The target is the protein component of ribonuclease P from Vagococcus lutrae: MKKKFRIKQEKEFREIMQLKNSFANRHLIIYIRHHNQYHHPRVGLSVGKKLGNAVKRNQVKRYLRQAMQGVFAELPPDIDIILIARPQAANLSYYEMEKNLHHVLRLADIWKDKQ

The starting design is a 69-residue minibinder: QSEFSPEEIEAMADFYQELKGPKNPRVRRAYDAFWREVERIEANPDLSEAEKTARVAEAFDAFLRAIEQ

Structure prediction before any mutation:
Amino acid sequence: MKKKFRIKQEKEFREIMQLKNSFANRHLIIYIRHHNQYHHPRVGLSVGKKLGNAVKRNQVKRYLRQAMQGVFAELPPDIDIILIARPQAANLSYYEMEKNLHHVLRLADIWKDKQ
Amino acid sequence: QSEFSPEEIEAMADFYQELKGPKNPRVRRAYDAFWREVERIEANPDLSEAEKTARVAEAFDAFLRAIEQ
């Protein structure tokens, strides 16, 4: 994912979370801000210390970045998303991670399965 | 009463460390201290969930002050 599509400032991470526009399943949490001024989706990712060691955290980051890239073109064009992996996501396969991402995006009404 | 849950606070601290910690020893030290305090709070059987939430928020405030320099 290109760097311009990443949320890279701690101030913005906090501001988006303060809106409390959040959706969660057992493995993932997302926070959403609509109508960003960049006119393209932006994504911030958090995979934290409780999830596992550095190797495990890096694997989960890779899975989530790849899964997010797969949906990126179909996201609302002015959306900011903070994606947080919960500790229970540590051992998901890529397929399970992708299903959980699609599920939480559907809860937020910003993703539809293709027919 | 804290604006953020412990899970939210932990995610913010983790993000700040990922973003700034690799090049800033002060951020790395503050992050390690934050997590030591969180682990102590969470392991304390004498604290209610509300007390744990308040103390995690205090630990985060200390973390923020430490990294603002």
């Amino acid at each position: 994912m290109k760097k311009k599509f990443r949320i890279k400032q701690e101030k913005e991470f906090r501001e988006i979370m303060q809106l409390k526009n959040s959706f969660a399943n057992r493995h993932l949490i997302i926070y959403i801000r609509h109508h960003n001024q960049y006119h393209h989706p932006r994504v911030g990712l958090s995979v934290g210390k409780k999830l596992g060691n550095a190797v495990k955290r890096n694997q989960v980051k890779r899975y989530l970045r790849q899964a997010m890239q797969g949906v990126f073109a179909e996201l609302p064009p002015d959306i900011d998303i903070i994606l947080i992996a919960r500790p229970q996501a540590a051992n998901l396969s890529y397929y399970e991670m992708e299903k959980n991402l699609h599920h939480v995006l559907r809860l937020a009404d910003i993703w539809k399965d293709k027919q | 009463q804290s604006e953020f849950s412990p899970e939210e606070i932990e995610a913010m601290a983790d993000f700040y460390q990922e973003l700034k910690g690799p090049k800033n020893p002060r951020v790395r030290r503050a992050y390690d201290a934050f997590w030591r305090e969180v682990e102590r709070i969470e392991a304390n059987p004498d604290l209610s969930e509300a007390e744990k939430t308040a103390r995690v928020a205090e630990a985060f405030d200390a973390f923020l002050r430490a990294i603002e320099q």

The target's site combines a helical face carrying E10, F13, R14, M17 and Q18 with strand residues I29, Y31, S46 and I84. Around them lie the positive side chains of K20, K49, K50, K61 and R86. The binder lays its first helix across this surface, with help from the preceding loop and its second helix.

All structures and changes in binding here are computed, not measured. Each round edits the incumbent, the best design so far, and is compared with it.

Q: Are F to Y at position 4 and Y to H at position 16 likely to strengthen binding?

A: No, they probably weaken it. In the binder's opening loop, F4 rests against target R14, M17 and Q18. Tyrosine adds a hydrogen bond to Q18 but leaves M17. On the first helix, the shorter H16 still touches target E10 but loses the hydrogen bond to its backbone, and binder A11 loses its bond to target S46. New contacts with target I7 and K49 apparently do not compensate. The starting design stays.

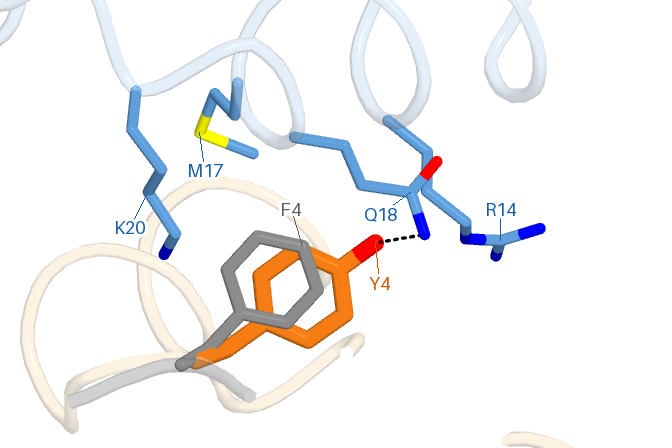
F to Y at position 4 near target R14, M17, Q18 and K20, with the old side chain gray, the new one orange and target residues blue. Only one of the repeated predictions is pictured each time, with dashes for its possible hydrogen bonds; some don't hold up in repeat predictions, and the text doesn't count them.

Q: Could you say whether E to N at position 3 is a favourable change?

A: It is predicted to be neutral. This loop residue gives up its packing and hydrogen bond with target Q18, while its backbone still bonds to target K20. The side chain seems to contribute little, and the edit is not kept.

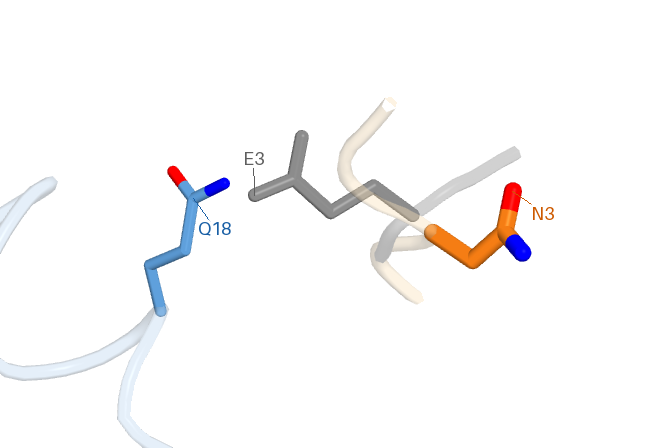
E to N at position 3, beside target Q18.

Q: What happens to affinity with N to S at position 24 and E to D at position 39?

A: Predicted affinity holds steady. Binder position 24, in a loop, has no lasting target contact either way. On the second helix, E39 only grazes target K49, and the shorter aspartate falls out of reach. There is little to lose, and the incumbent stands.

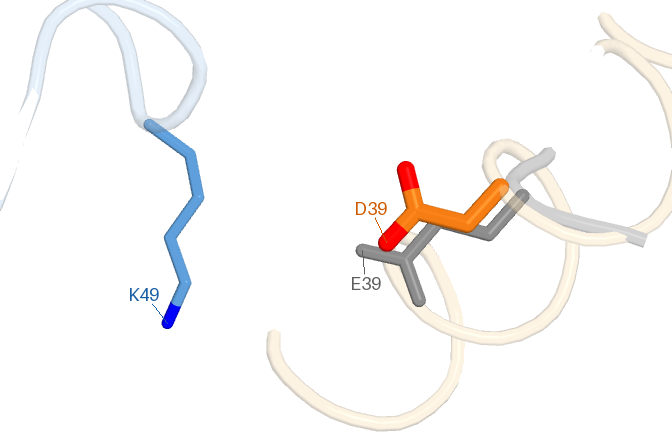
E to D at position 39, beside target K49.

Q: Do F to Q at position 4, D to T at position 14 and F to D at position 60 strengthen or weaken the complex?

A: They are predicted to weaken it greatly, and are dropped. The variant has no reliable placement, so its new contacts are unknown. It removes the binder's ring against target M17, puts a branched residue next to target G48, and charges a third-helix position that only brushes target R14. That last edit might disturb the binder's own fold, but the effects cannot be separated.

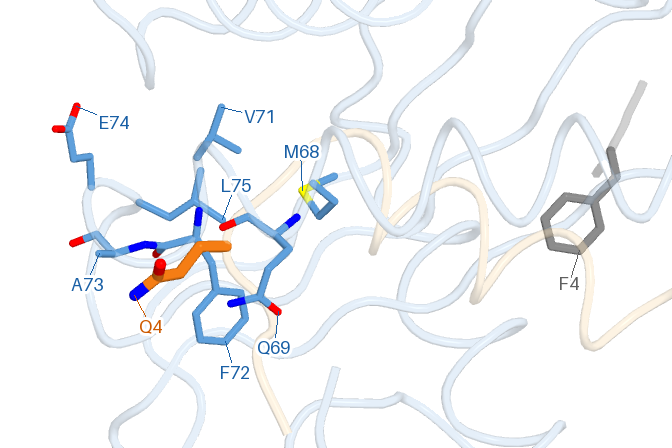
F to Q at position 4, with the variant laid onto the incumbent's pose and target M68, Q69 and V71 to L75 drawn.

Q: Gain, loss or no change from E to V at position 8?

A: A predicted loss. Binder E8, on the first helix, packs against target M17 and Y31, forms a salt bridge with K20 and hydrogen-bonds to Y31. Valine keeps the packing but can make neither polar contact, and the binder's opening loop loses some grip too. The carboxylate appears to matter, and E8 stays.

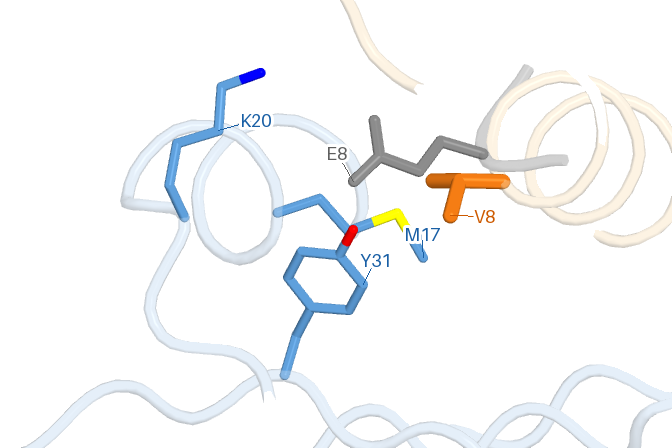
E to V at position 8, among target M17, K20 and Y31.

Q: Are E to D at position 3, E to R at position 8 and E to D at position 42 likely to strengthen binding?

A: No, they probably weaken it severely, and no dependable pose emerges. Arginine brings a positive charge to the spot where binder E8 pairs with target K20, so repulsion is a plausible cause. The other edits shorten the side chains reaching target Q18 and K50 and may contribute. None is kept.

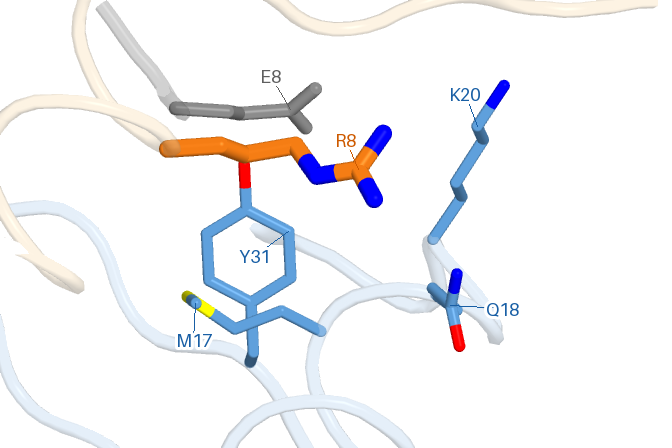
E to R at position 8, near target M17, Q18, K20 and Y31.

Q: Is D to A at position 14 a favourable change?

A: Yes, it is predicted to be favourable. Binder D14 presses against target G48, whereas alanine only skims S46, V47 and G48. Elsewhere, binder E3 gains a salt bridge with target R14, binder F15 reaches target I7, and binder Y31 meets target K49. A small, uncharged, helix-friendly residue may let the first helix settle closer to the target's backbone. This becomes the incumbent.

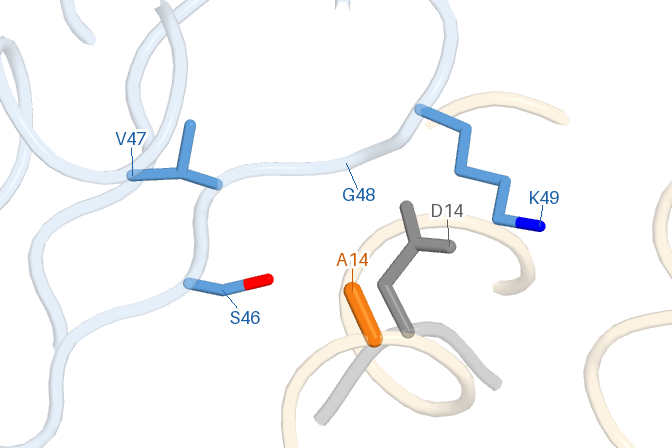
D to A at position 14, facing target S46, V47, G48 and K49.

Q: What happens to affinity with E to H at position 7 and E to M at position 10?

A: Predicted affinity falls. On the first helix, E7 packs against target I29 and pairs with R86. Histidine trades both for a hydrogen bond to target Y31. At binder position 10, methionine touches target K50 but cannot keep the salt bridge. Removing acids from this basic rim probably costs something, though neither edit is isolated. The incumbent stands.

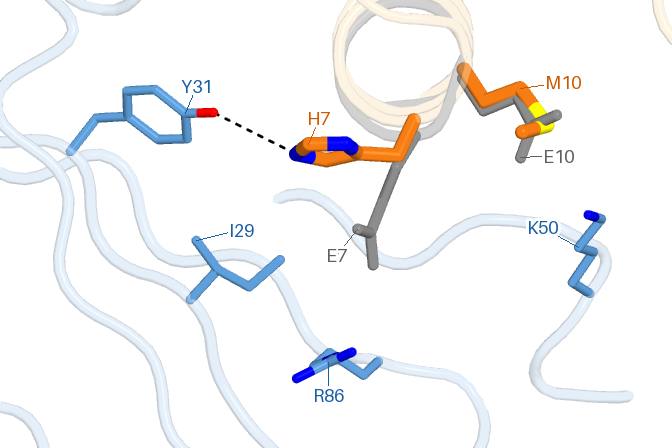
E to H at position 7 and E to M at position 10, with target I29, Y31, K50 and R86.

Q: Do E to D at position 3, E to K at position 10 and F to Y at position 15 strengthen or weaken the complex?

A: They are expected to weaken it sharply. Binder D3 keeps only its backbone bond to target K20. Binder K10 loses touch with target K50, as does binder E42. Where F15 packs against target I7 and F13, tyrosine hydrogen-bonds to the I7 backbone and lies against F13, G44 and L45. Both the charge reversal and a hydroxyl in a largely nonpolar spot could hurt. All are discarded.

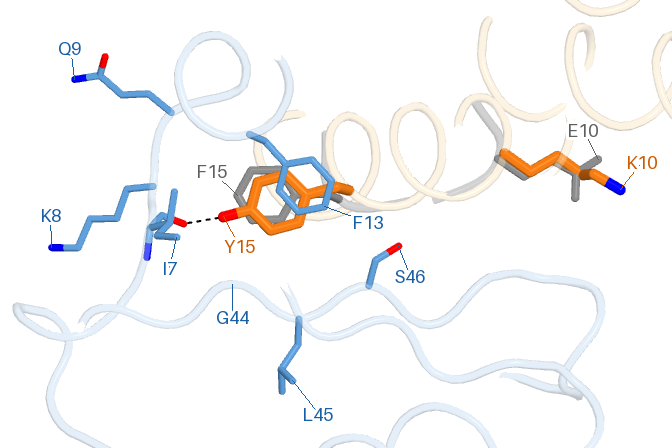
F to Y at position 15 and E to K at position 10, with target I7 to Q9, F13 and G44 to S46.

Q: Gain, loss or no change from F to L at position 4 and M to N at position 12?

A: A large predicted loss, with no trustworthy pose. Binder F4 and M12 both cover target R14 and M17, and M12 also meets F13. A smaller leucine and a short, polar asparagine probably leave this patch poorly covered. The original residues stay.

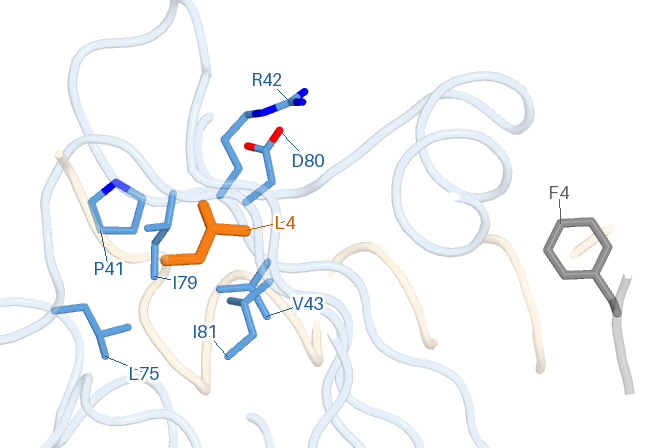
F to L at position 4, with the variant laid onto the incumbent's pose and target P41 to V43, L75 and I79 to I81 drawn.

Q: Are E to P at position 3, E to D at position 18 and K to R at position 20 likely to strengthen binding?

A: Yes, likely. Binder P3 gives up target R14 and Q18 but keeps the backbone bond to target K20. On the first helix, D18 holds target K61 and releases R65, while R20 packs and pairs with target E10 just as lysine does. These contacts do not explain the gain, though proline may stiffen the loop usefully. All three edits enter the incumbent.

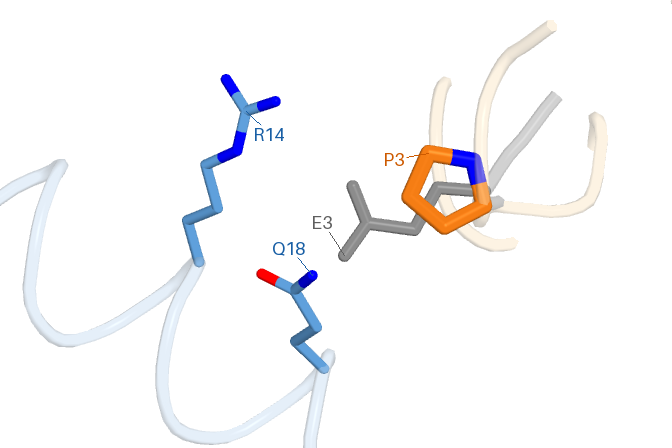
E to P at position 3, near target R14 and Q18.

Q: Could you say whether S to N at position 5 and W to D at position 35 are favourable?

A: They are predicted to be neither favourable nor harmful. Binder position 5, in the loop, stays clear of the target. On the second helix, W35 lies against target K49 and K50, while aspartate touches only K49. Binder R20 also stops packing against target E10. A negative charge near the lysines may offset the lost ring. The incumbent is unchanged.

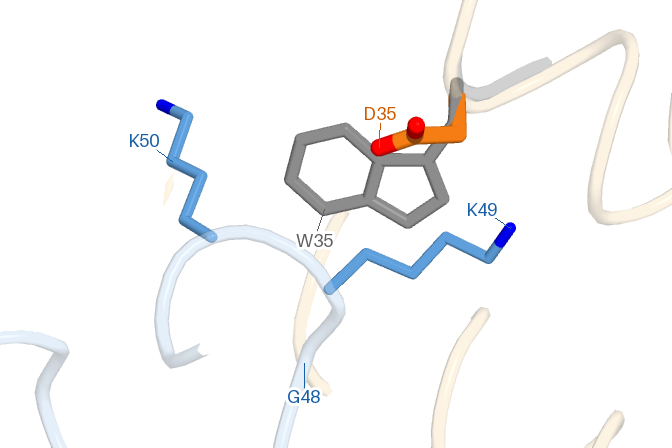
W to D at position 35, beside target G48, K49 and K50.

Q: What happens to affinity with Q to A at position 17 and E to L at position 42?

A: Predicted affinity rises. Binder position 17 has no stable target contact before or after. On the second helix, L42 abandons the salt bridge to target K50, and binder E10 loses its own. Binder Y31 gains a hydrogen bond to the backbone of target K49, although binder E68 comes near the like-charged target E10. The contacts give no clear reason for the gain, but the K50 bridges appear dispensable. Both edits are carried forward.

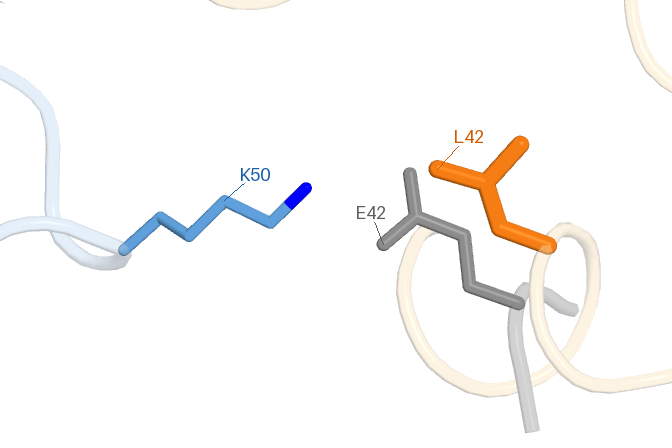
E to L at position 42, near target K50.

Q: Do P to K at position 3, F to L at position 15 and Y to M at position 16 strengthen or weaken the complex?

A: They are predicted to weaken it greatly. Binder K3 retains the backbone bond to target K20. Binder L15 leaves target I7 and touches F13, G44, L45, S46 and I82, while M16 packs against target E10 and F13 without tyrosine's hydrogen bond. Binder M12 slips off target F13, and binder Y31 loses its bond to target K49. Broader contact need not mean better fit, and the rings may be what seats the helix. The incumbent stands.

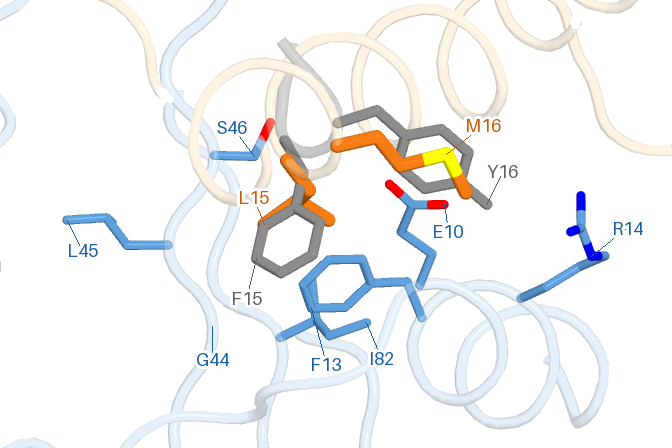
F to L at position 15 and Y to M at position 16, with target E10, F13, R14, G44 to S46 and I82.

Q: Gain, loss or no change from E to Y at position 8 and Y to H at position 16?

A: A large predicted loss, and the binder cannot be placed with confidence. A bulky tyrosine cannot reproduce the salt bridge from binder E8 to target K20, and histidine may again fall short of the target E10 backbone. Neither edit is kept.

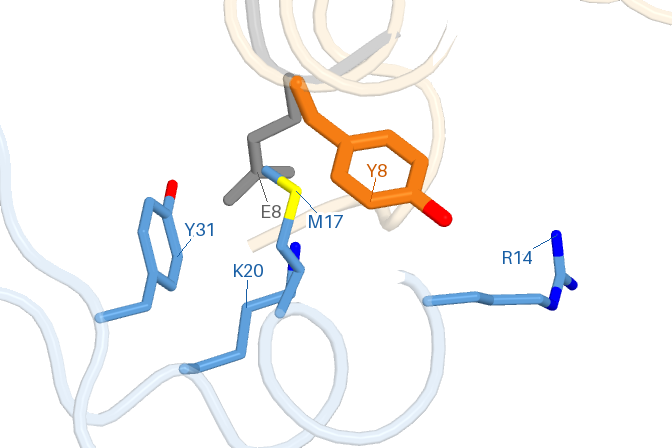
E to Y at position 8, with the variant laid onto the incumbent's pose and target R14, M17, K20 and Y31 drawn.

Q: Is R to Q at position 55 likely to strengthen binding?

A: No, it is probably neutral. This position on the binder's third helix makes no lasting target contact with either residue, and removing its charge has no evident effect. R55 stays.

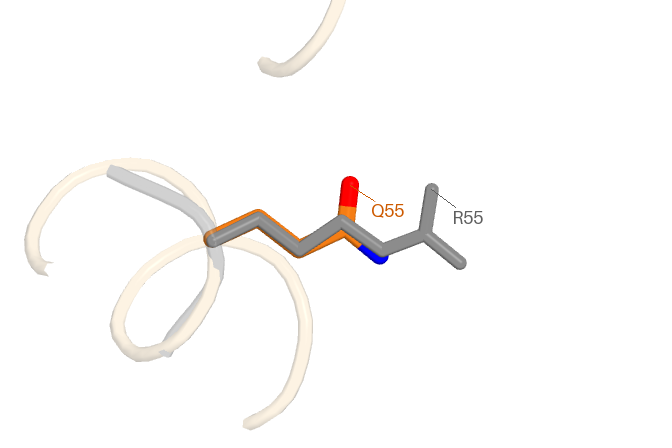
R to Q at position 55, with no target residue close enough to draw.

Q: Are A to I at position 11, A to L at position 14 and I to N at position 67 favourable changes?

A: No, they are predicted to be strongly unfavourable, leaving no reliable pose. Binder A11 sits against target I84 with its backbone bonded to S46, and A14 skims target S46 to G48. Larger side chains could push the helix away. I67, on the third helix, only grazes target E10, but a polar replacement might unsettle the binder itself. The edits are dropped.

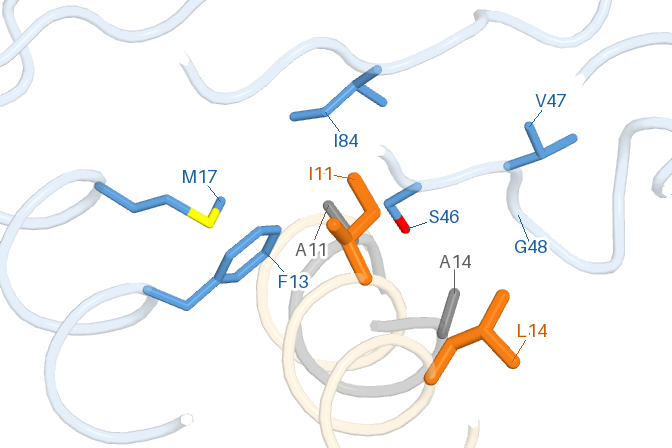
A to I at position 11 and A to L at position 14, with target F13, M17, S46 to G48 and I84.

The best design comes from round 13 and is predicted to bind far better than the start, with a confidently modelled interface. It carries E to P at position 3, D to A at position 14, Q to A at position 17, E to D at position 18, K to R at position 20 and E to L at position 42.

Its sequence is: QSPFSPEEIEAMAAFYADLRGPKNPRVRRAYDAFWREVERILANPDLSEAEKTARVAEAFDAFLRAIEQ

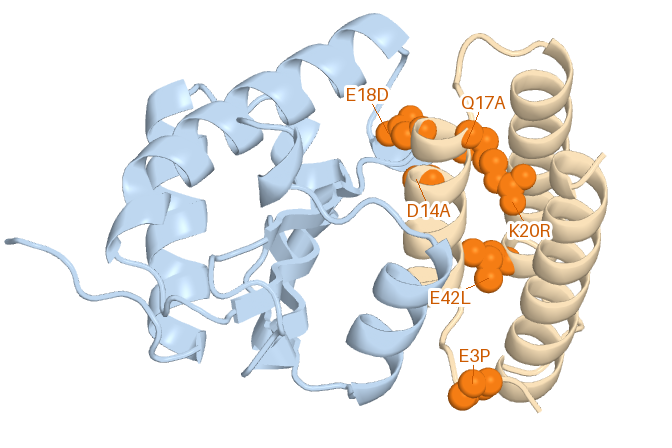
The final complex, with the target pale blue, the binder pale orange and side chains that differ from the start as orange spheres.

Against this target, the predictions favour a closely seated first helix. The clearest evidence, from single edits, is for glutamate at binder position 8, reaching target K20 and Y31, and alanine at position 14, facing target S46 to G48. Combined edits suggest keeping binder A11 small, retaining F4, M12 and F15 over the patch around target F13 and M17, and preserving the hydrogen bond from binder Y16 to the target E10 backbone.

Around that centre, the favoured design pairs binder E7, D18 and D32 with target R86, K61 and K49, and binder R20 with target E10. Salt bridges to target K50 and side-chain contacts from binder position 3 look optional. The predictions argue against losing the acid at position 8 and, less directly, against positive charges facing the basic rim, bulk at positions 11 and 14, and smaller or more polar residues over the nonpolar patch.